Shaping a nanobody against an acyl carrier protein

The starting design is a nanobody that sits against a largely helical face of its target, an acyl carrier protein from Actinomycetota. All structures and shifts in binding described here are computed predictions, unconfirmed by experiment.

Target sequence: MATTTITRENVEARVVETIAELGPDPAAVTPDATFESLDVDSLDLVELTQVVEDEFGVAIPSEDAVKLKTVGDAIEYVVAHGS

Starting nanobody: QVQLVESGGGLVQAGGSLRLSCAASGSVSGILAAGWYRQAPGKQREVVATSLSEDISDYADSVKGRFTISRDNDKNTVDLQMNNLKPEDTADYYCRALILDTSGPWRSYWGQGTQVTVSS

Predicted starting complex, target first:
């Protein structure tokens, strides 16, 4: 499947959308929000990494995923590791 | 198709032990991550234990030292050993896993749940 072009805007939109599907109020899903504050657990986070890999072709291994603390950290990871 | 089926729940006295098992069946190629969740009457569902990889497991503070999550990738099972059970552990327990279907991408699945009742 073709991957989506990596821009900060595209990555942010998809990450926010995916997190909102896990339960949090979409209005609360901002780049400075912590996963802890959103009740996003570690398995949710691993699921997010798979959505991101499928969409953008950027792998986030579980050992790196558990180090991400905020929504913005996830966005920056994808942007930094994308081509 | 993939299904998660929990078993091992039941009634047990405080201080006792139970082992919950979660079996993934169907067109399963692999389990990336898995966890056990619980929901007590009138409460929100909470995470109990997760196995994020072969080497990374995490536990809720209320169960650390008492519960152990383990998995068998050959049998596609994820077990929760629950020791020194307390009445506050009474809940419906649910298995969740991120599974690779033999014909598709990774997907998240939930089991139907198994009831654990711990009597005082």
């Amino acid at each position: 499947m073709a991957t989506t072009t990596i821009t900060r805007e595209n990555v942010e939109a998809r990450v926010v959308e995916t997190i909102a599907e896990l339960g949090p109020d979409p209005a609360a899903v901002t780049p400075d929000a912590t996963f802890e504050s959103l009740d996003v657990d570690s398995l949710d986070l691993v699921e997010l990494t798979q959505v991101v890999e499928d969409e953008f072709g950027v792998a986030i291994p579980s050992e790196d995923a558990v180090k991400l603390k905020t929504v913005g950290d996830a966005i920056e990871y994808v942007v930094a590791h994308g081509s | 198709q993939v299904q998660l089926v929990e078993s091992g729940g039941g009634l047990v006295q405080a201080g006792g032990s139970l082992r919950l098992s979660c079996a993934a069946s169907g067109s399963v190629s692999g389990i990336l991550a898995a966890g056990w969740y619980r929901q007590a009457p009138g409460k929100q569902r909470e995470v109990v234990a997760t196995s994020l990889s072969e080497d990374i497991s995490d536990y809720a503070d209320s169960v650390k030292g008492r519960f152990t999550i383990s998995r068998d990738n050959d049998k596609n099972t994820v077990d929760l050993q629950m020791n020194n059970l307390k009445p506050e552990d009474t809940a419906d327990y649910y298995c969740r896993a991120l599974i690779l279907d033999t014909s598709g991408p990774w997907r998240s699945y939930w089991g139907q749940g198994t009831q654990v009742t711990v009597s005082s």

Numbering runs sequentially along each chain and follows no antibody scheme. In the binder's CDR3, R96 forms salt bridges with target D41, D44 and E47 and leans on target L43, while L98 covers target V46 and E47. Binder W106 and the CDR1 residue L32 meet target Q50. Framework Y37 hydrogen-bonds to target D41. In CDR2, T50 hydrogen-bonds to target S42, I56 rests on target E63, and L52 lies against target S42 and L43, with a backbone hydrogen bond to target S62. Each mutant is compared with the reference, the best design so far.

The first mutant carries L52->D and D58->N, and its predicted affinity decreases. D52 only grazes target S42, giving up leucine's packing and the bond to target S62, while N58 adds little. The likely cost is putting a short, charged side chain beside the nonpolar target L43.

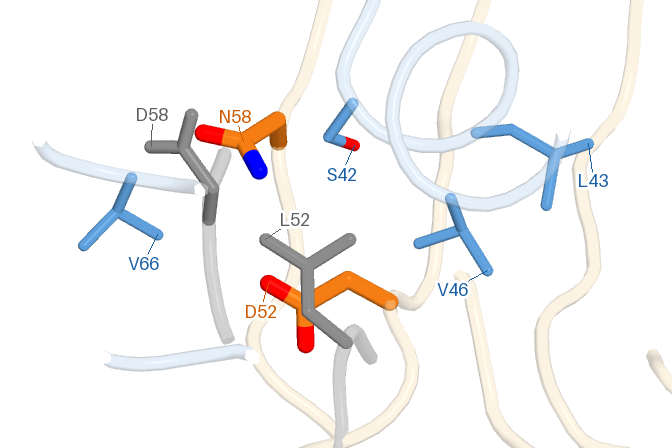
L52->D and D58->N near target S42, L43, V46 and V66, with old side chains gray, new ones orange and target residues blue. In every panel, a dashed line is a polar contact in that particular model; the description keeps to bonds found in a majority of the models.

With L32->V, A33->E, G35->N and I56->W, predicted affinity falls sharply. No reliable pose emerges, so the new contacts are unknown. Binder A33 and G35 originally sit close to target L43, where larger polar groups may fit poorly, but the four changes cannot be separated.

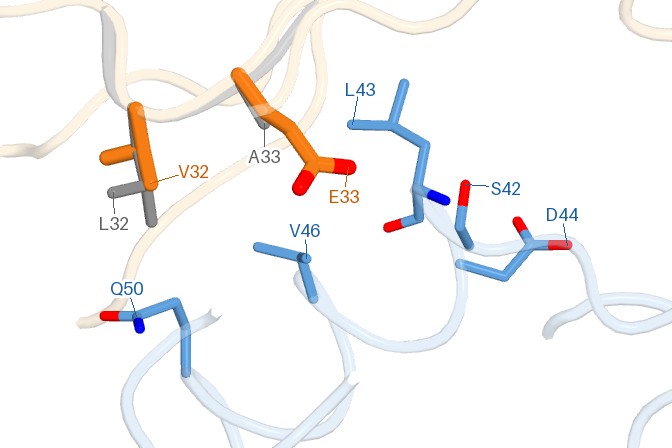
A33->E and L32->V overlaid on the reference pose, near target L43, D44, V46 and Q50.

Pairing L52->Q with R96->Y leaves the mutant far behind in the prediction. Its placement is uncertain. Glutamine makes a packing position polar, and tyrosine cannot reproduce arginine's salt bridges, so either could contribute.

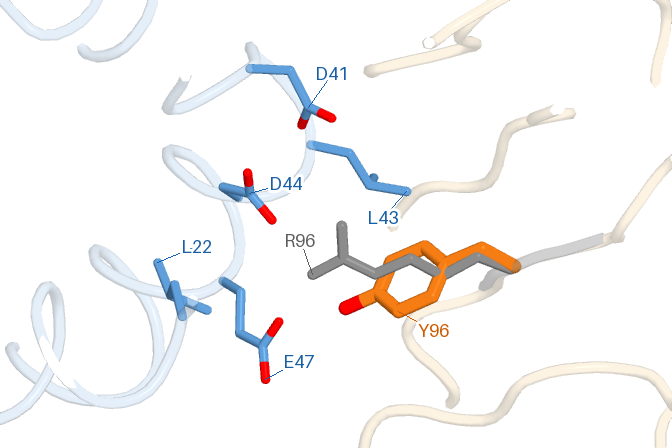
R96->Y overlaid on the reference pose, near target D41, L43, D44 and E47.

The mutant with A33->F and A34->M ranks far lower. It has no dependable pose. Both alanines lightly touch target L43 in the reference, and there may be too little room for bulky replacements, even hydrophobic ones.

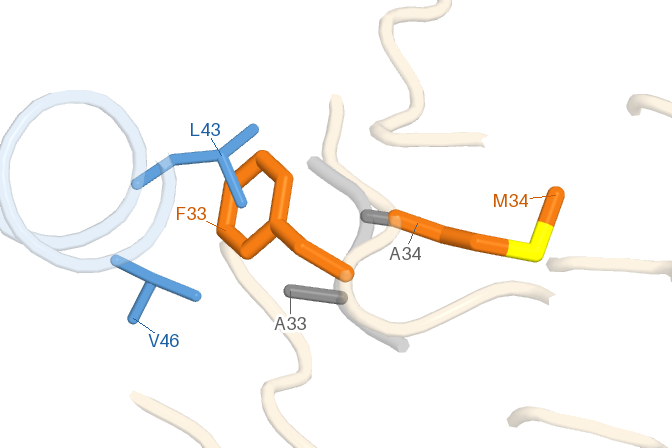
A33->F and A34->M overlaid on the reference pose, beside target L43 and V46.

Next come T50->L and L100->R, and predicted affinity increases. Binder position 50 trades its hydrogen bond for packing against target S42 and L43, and framework V47 now meets target D41. Neither residue at binder position 100 holds a steady contact, so better nonpolar coverage by L50 is the likelier explanation, though it is not tested alone. This mutant becomes the reference.

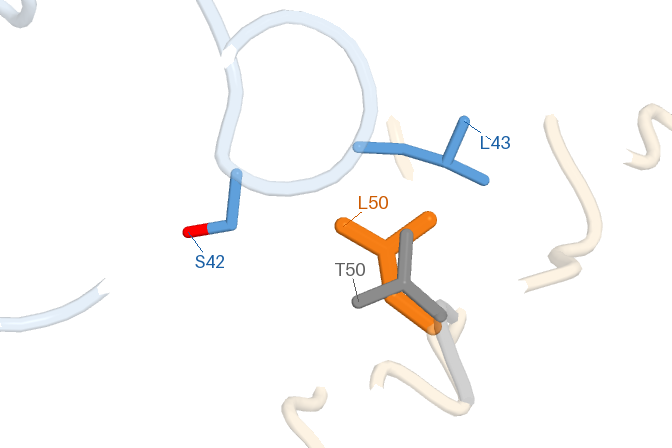
T50->L beside target S42 and L43.

I56->L with W106->L leaves predicted affinity about the same. L56 exchanges target E63 for V66, and L106 still lies against target Q50 but lacks tryptophan's hydrogen bond. Binder R100 gains a salt bridge to target D54 as L32 loses target V46. Gains and losses appear to cancel, and the reference stays.

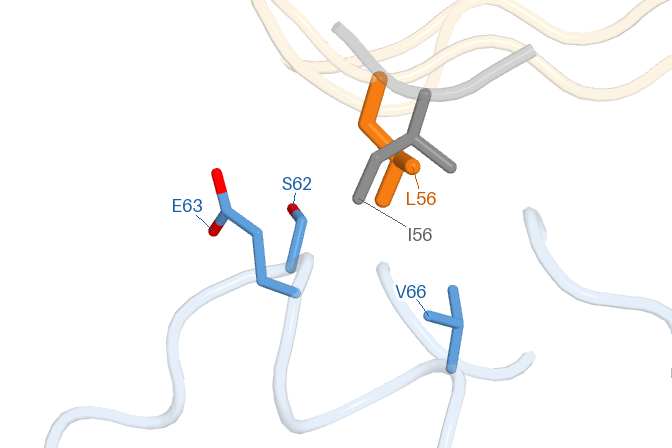
I56->L beside target S62, E63 and V66.

A mutant combining L32->I, I56->L, R96->E and W106->Y ranks about level and is not kept. E96 still leans on target L43, but the salt bridges give way to like charges near target D44 and E47. New contacts may compensate: Y106 hydrogen-bonds to target E47 and reaches V51, L56 adds target V66, and binder S53 bonds to target E63. Arginine at 96 is thus replaceable in at least one setting.

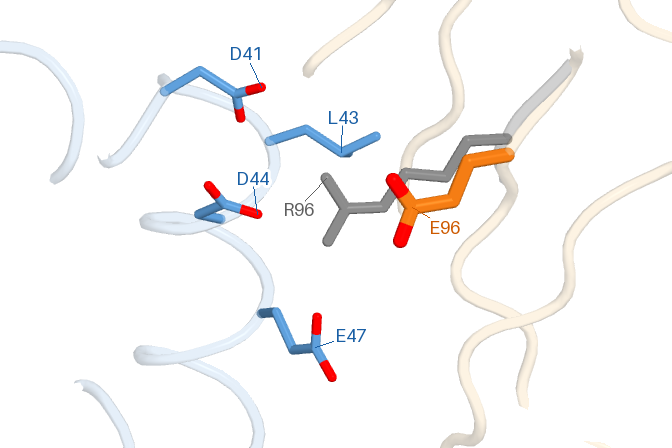
R96->E among target D41, L43, D44 and E47.

After A34->V and W106->T, predicted affinity holds roughly steady. Valine skims target L43 much as alanine does. T106 keeps contact with target Q50 without the hydrogen bond, a loss perhaps offset by new bonds from binder S108 to target E47. Neither change is carried forward.

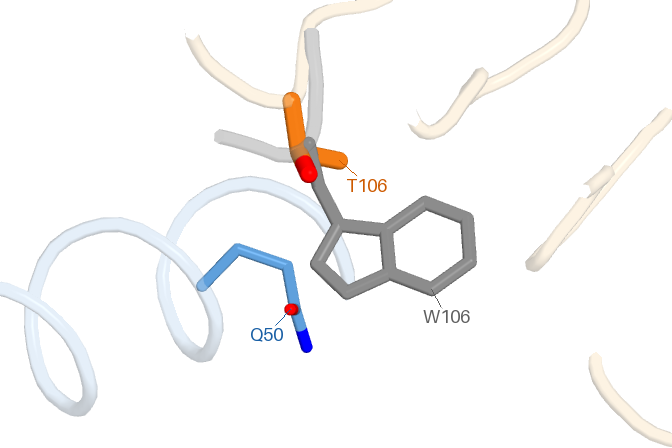
W106->T beside target Q50.

Together, L50->I, D58->G, L98->R and S108->Y make predicted affinity fall steeply. The complex cannot be modelled with confidence. Losing the leucine that covers target V46 and E47 from position 98 is one plausible cause, although reshaping binder position 50 or enlarging 108 could also matter.

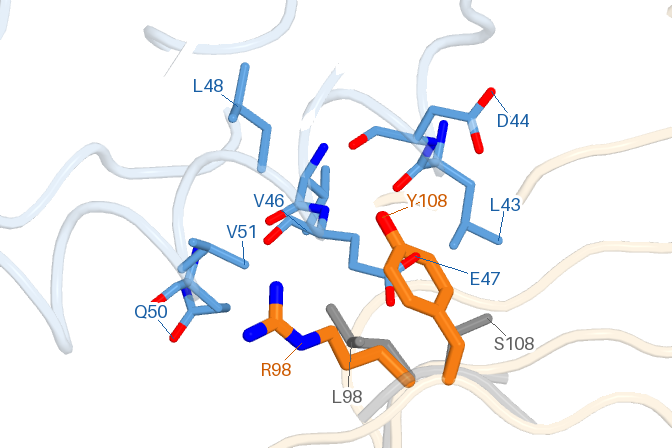
L98->R and S108->Y overlaid on the reference pose, near target L43, V46, E47 and Q50.

The G35->L and S108->N mutant comes out far behind in the prediction. Both new side chains make contacts, L35 with target L43 and N108 through a hydrogen bond to target E47. However, binder Y37 and V47 lose their hold on target D41. Added bulk at 35 may push the framework away, so a local gain can carry a larger cost nearby.

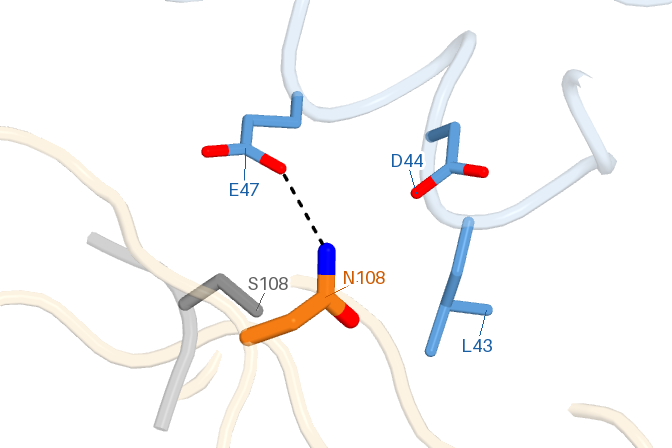
S108->N near target L43, D44 and E47.

With L52->H, R96->V, P105->N and W106->L, predicted affinity decreases greatly. No trustworthy pose is available. Since W106->L is tolerated in an earlier mutant and P105 only brushes target D54, suspicion falls mainly on replacing L52 and R96 together.

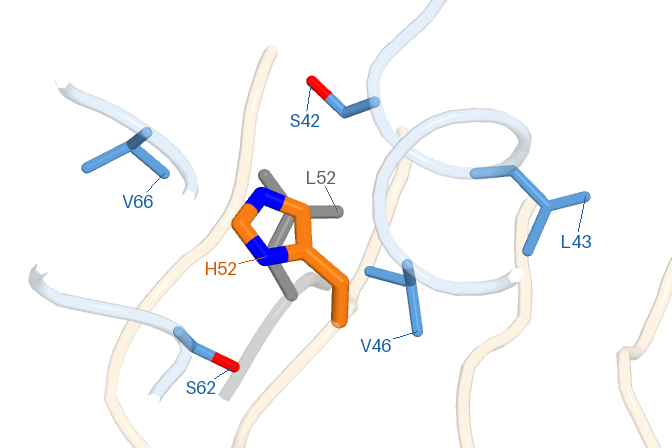
L52->H near target S42, L43, V46 and S62.

Combining G35->L, I56->Y, R96->F and W106->V gives a mutant that ranks far lower. Its binding geometry is unresolved. Crowding at binder position 35 and the removal of R96's charge are reasonable suspects, but there are no contacts to decide the matter.

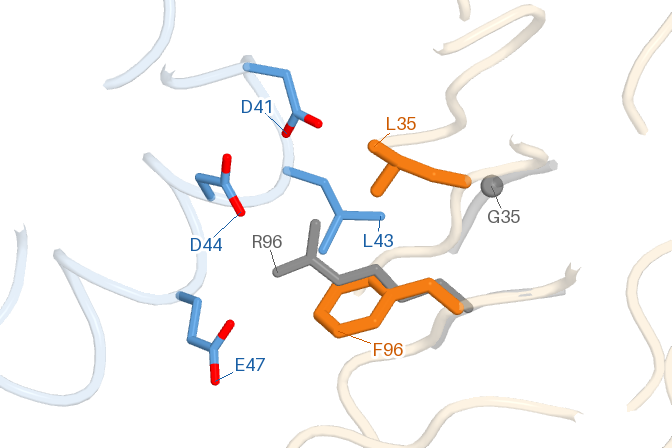
R96->F and G35->L overlaid on the reference pose, near target D41, L43, D44 and E47.

L32->Q and W106->N come out about even in the prediction, and the reference stands. Q32 keeps contact with target Q50 but not V46, N106 preserves a hydrogen bond to target Q50, and binder S108 gains bonds to target E47. This polar part of the target seems to accept amides about as readily as hydrophobic groups.

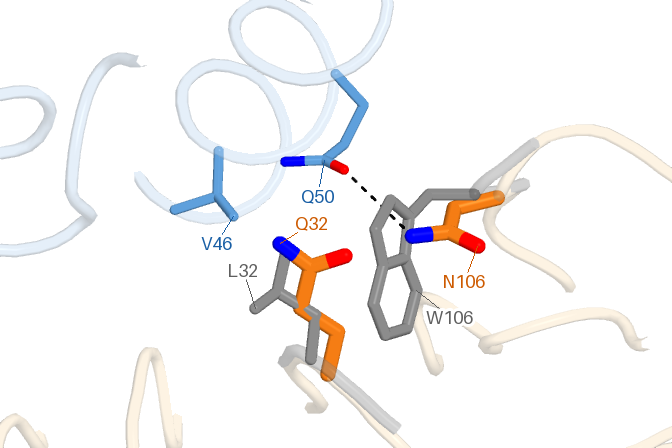
L32->Q and W106->N beside target V46 and Q50.

For L32->T with L52->D, predicted affinity falls a long way. Neither new side chain stays in touch with the target. Binder I56 also loses target E63, and W106 loses its hydrogen bond to target Q50. Aspartate again seems ill suited beside target L43, and shortening binder position 32 may compound the loss of packing.

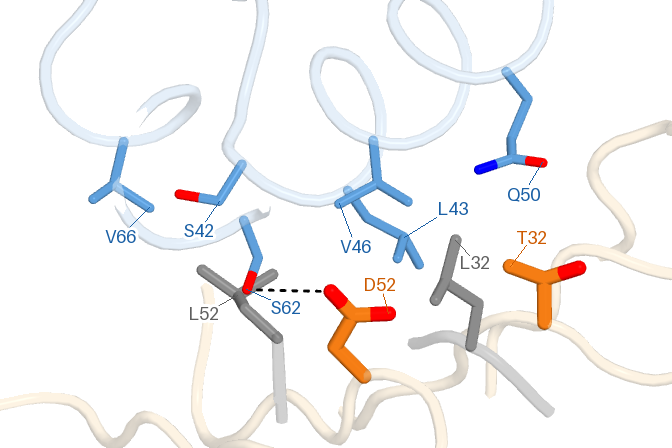
L52->D and L32->T near target S42, L43, V46, Q50 and S62.

When I56->L, D58->L, W106->L and R107->G are made together, predicted affinity rises. L56 again reaches target V66, R100 bridges to target D54, and L98 now also touches target L43. Because I56->L and W106->L are neutral as a pair, the gain appears to need D58->L, R107->G or both. L58 only skims target S42 and V66, and G107 loses a faint contact with target E47, so their own contacts explain little. Removing a negative charge near an acidic target may help. All four changes enter the reference.

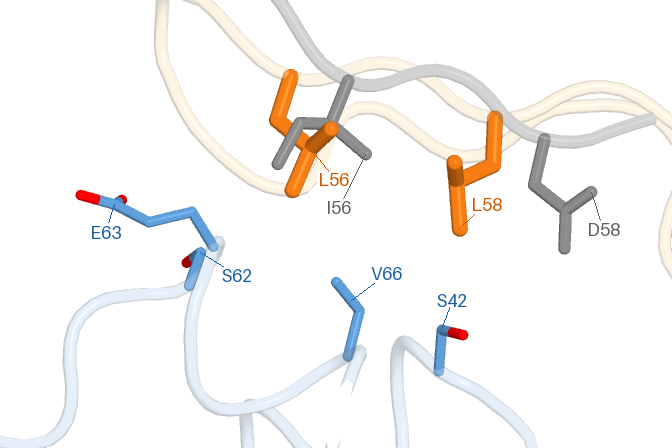
I56->L and D58->L near target S42, S62, E63 and V66.

The mutant with G30->I and L32->I comes out ahead in the prediction and becomes the reference. I32 meets target Q50 as leucine does, and binder position 30 has no lasting target contact before or after. Binder R100 adds a hydrogen bond to target Q50, while L98 loses target L43. The changed residues' contacts do not explain the gain, though an effect on the shape of CDR1 is possible.

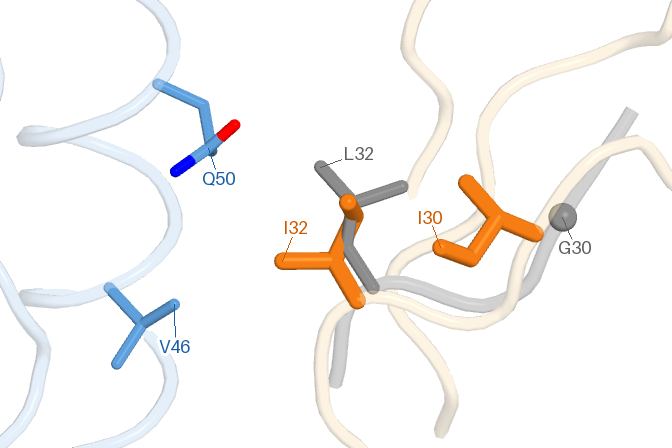
L32->I and G30->I with target V46 and Q50.

With L56->I and R96->D, predicted affinity decreases, and the reference stays. I56 exchanges target V66 for E63. D96 still rests on target L43 but forms none of arginine's salt bridges. Their loss is the likelier cost, here without the added contacts that accompany R96->E, although this mutant does not isolate it.

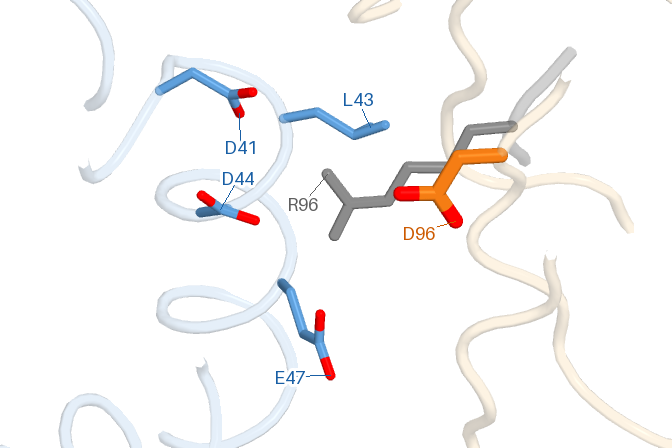
R96->D among target D41, L43, D44 and E47.

The best design overall carries G30->I, L32->I, T50->L, I56->L, D58->L, L100->R, W106->L and R107->G. It ranks far higher than the start, and its interface is predicted with confidence.

Final nanobody: QVQLVESGGGLVQAGGSLRLSCAASGSVSIIIAAGWYRQAPGKQREVVALSLSEDLSLYADSVKGRFTISRDNDKNTVDLQMNNLKPEDTADYYCRALIRDTSGPLGSYWGQGTQVTVSS

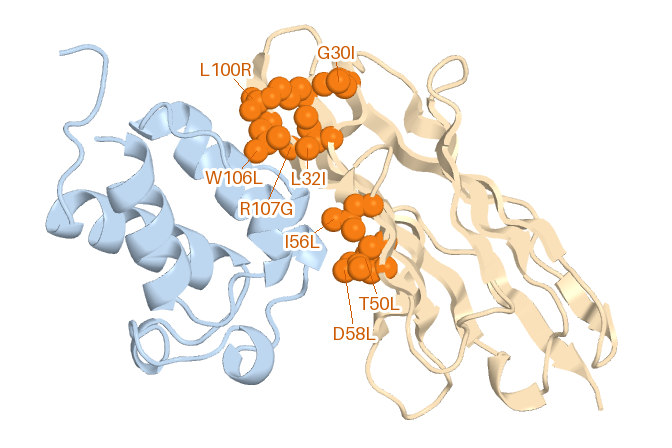
The whole final complex, with the target pale blue, the binder pale orange and the side chains that differ from the start as orange spheres.

The predictions favor a binder that covers target L43 and V46 with medium-sized nonpolar side chains, here L50, L52 and L98, with L56 extending the coverage to target V66. Around this patch they favor partners for the target's acids: binder R96 for target D41, D44 and E47, binder Y37 for target D41, and binder R100 for target D54. Binder positions 32 and 106 accept varied side chains that keep contact with target Q50. The changes to avoid, judging from mutants that combine several, are polar or charged replacements for binder L52 and L98, large side chains at binder positions 33 to 35, and removal of R96 without compensating contacts.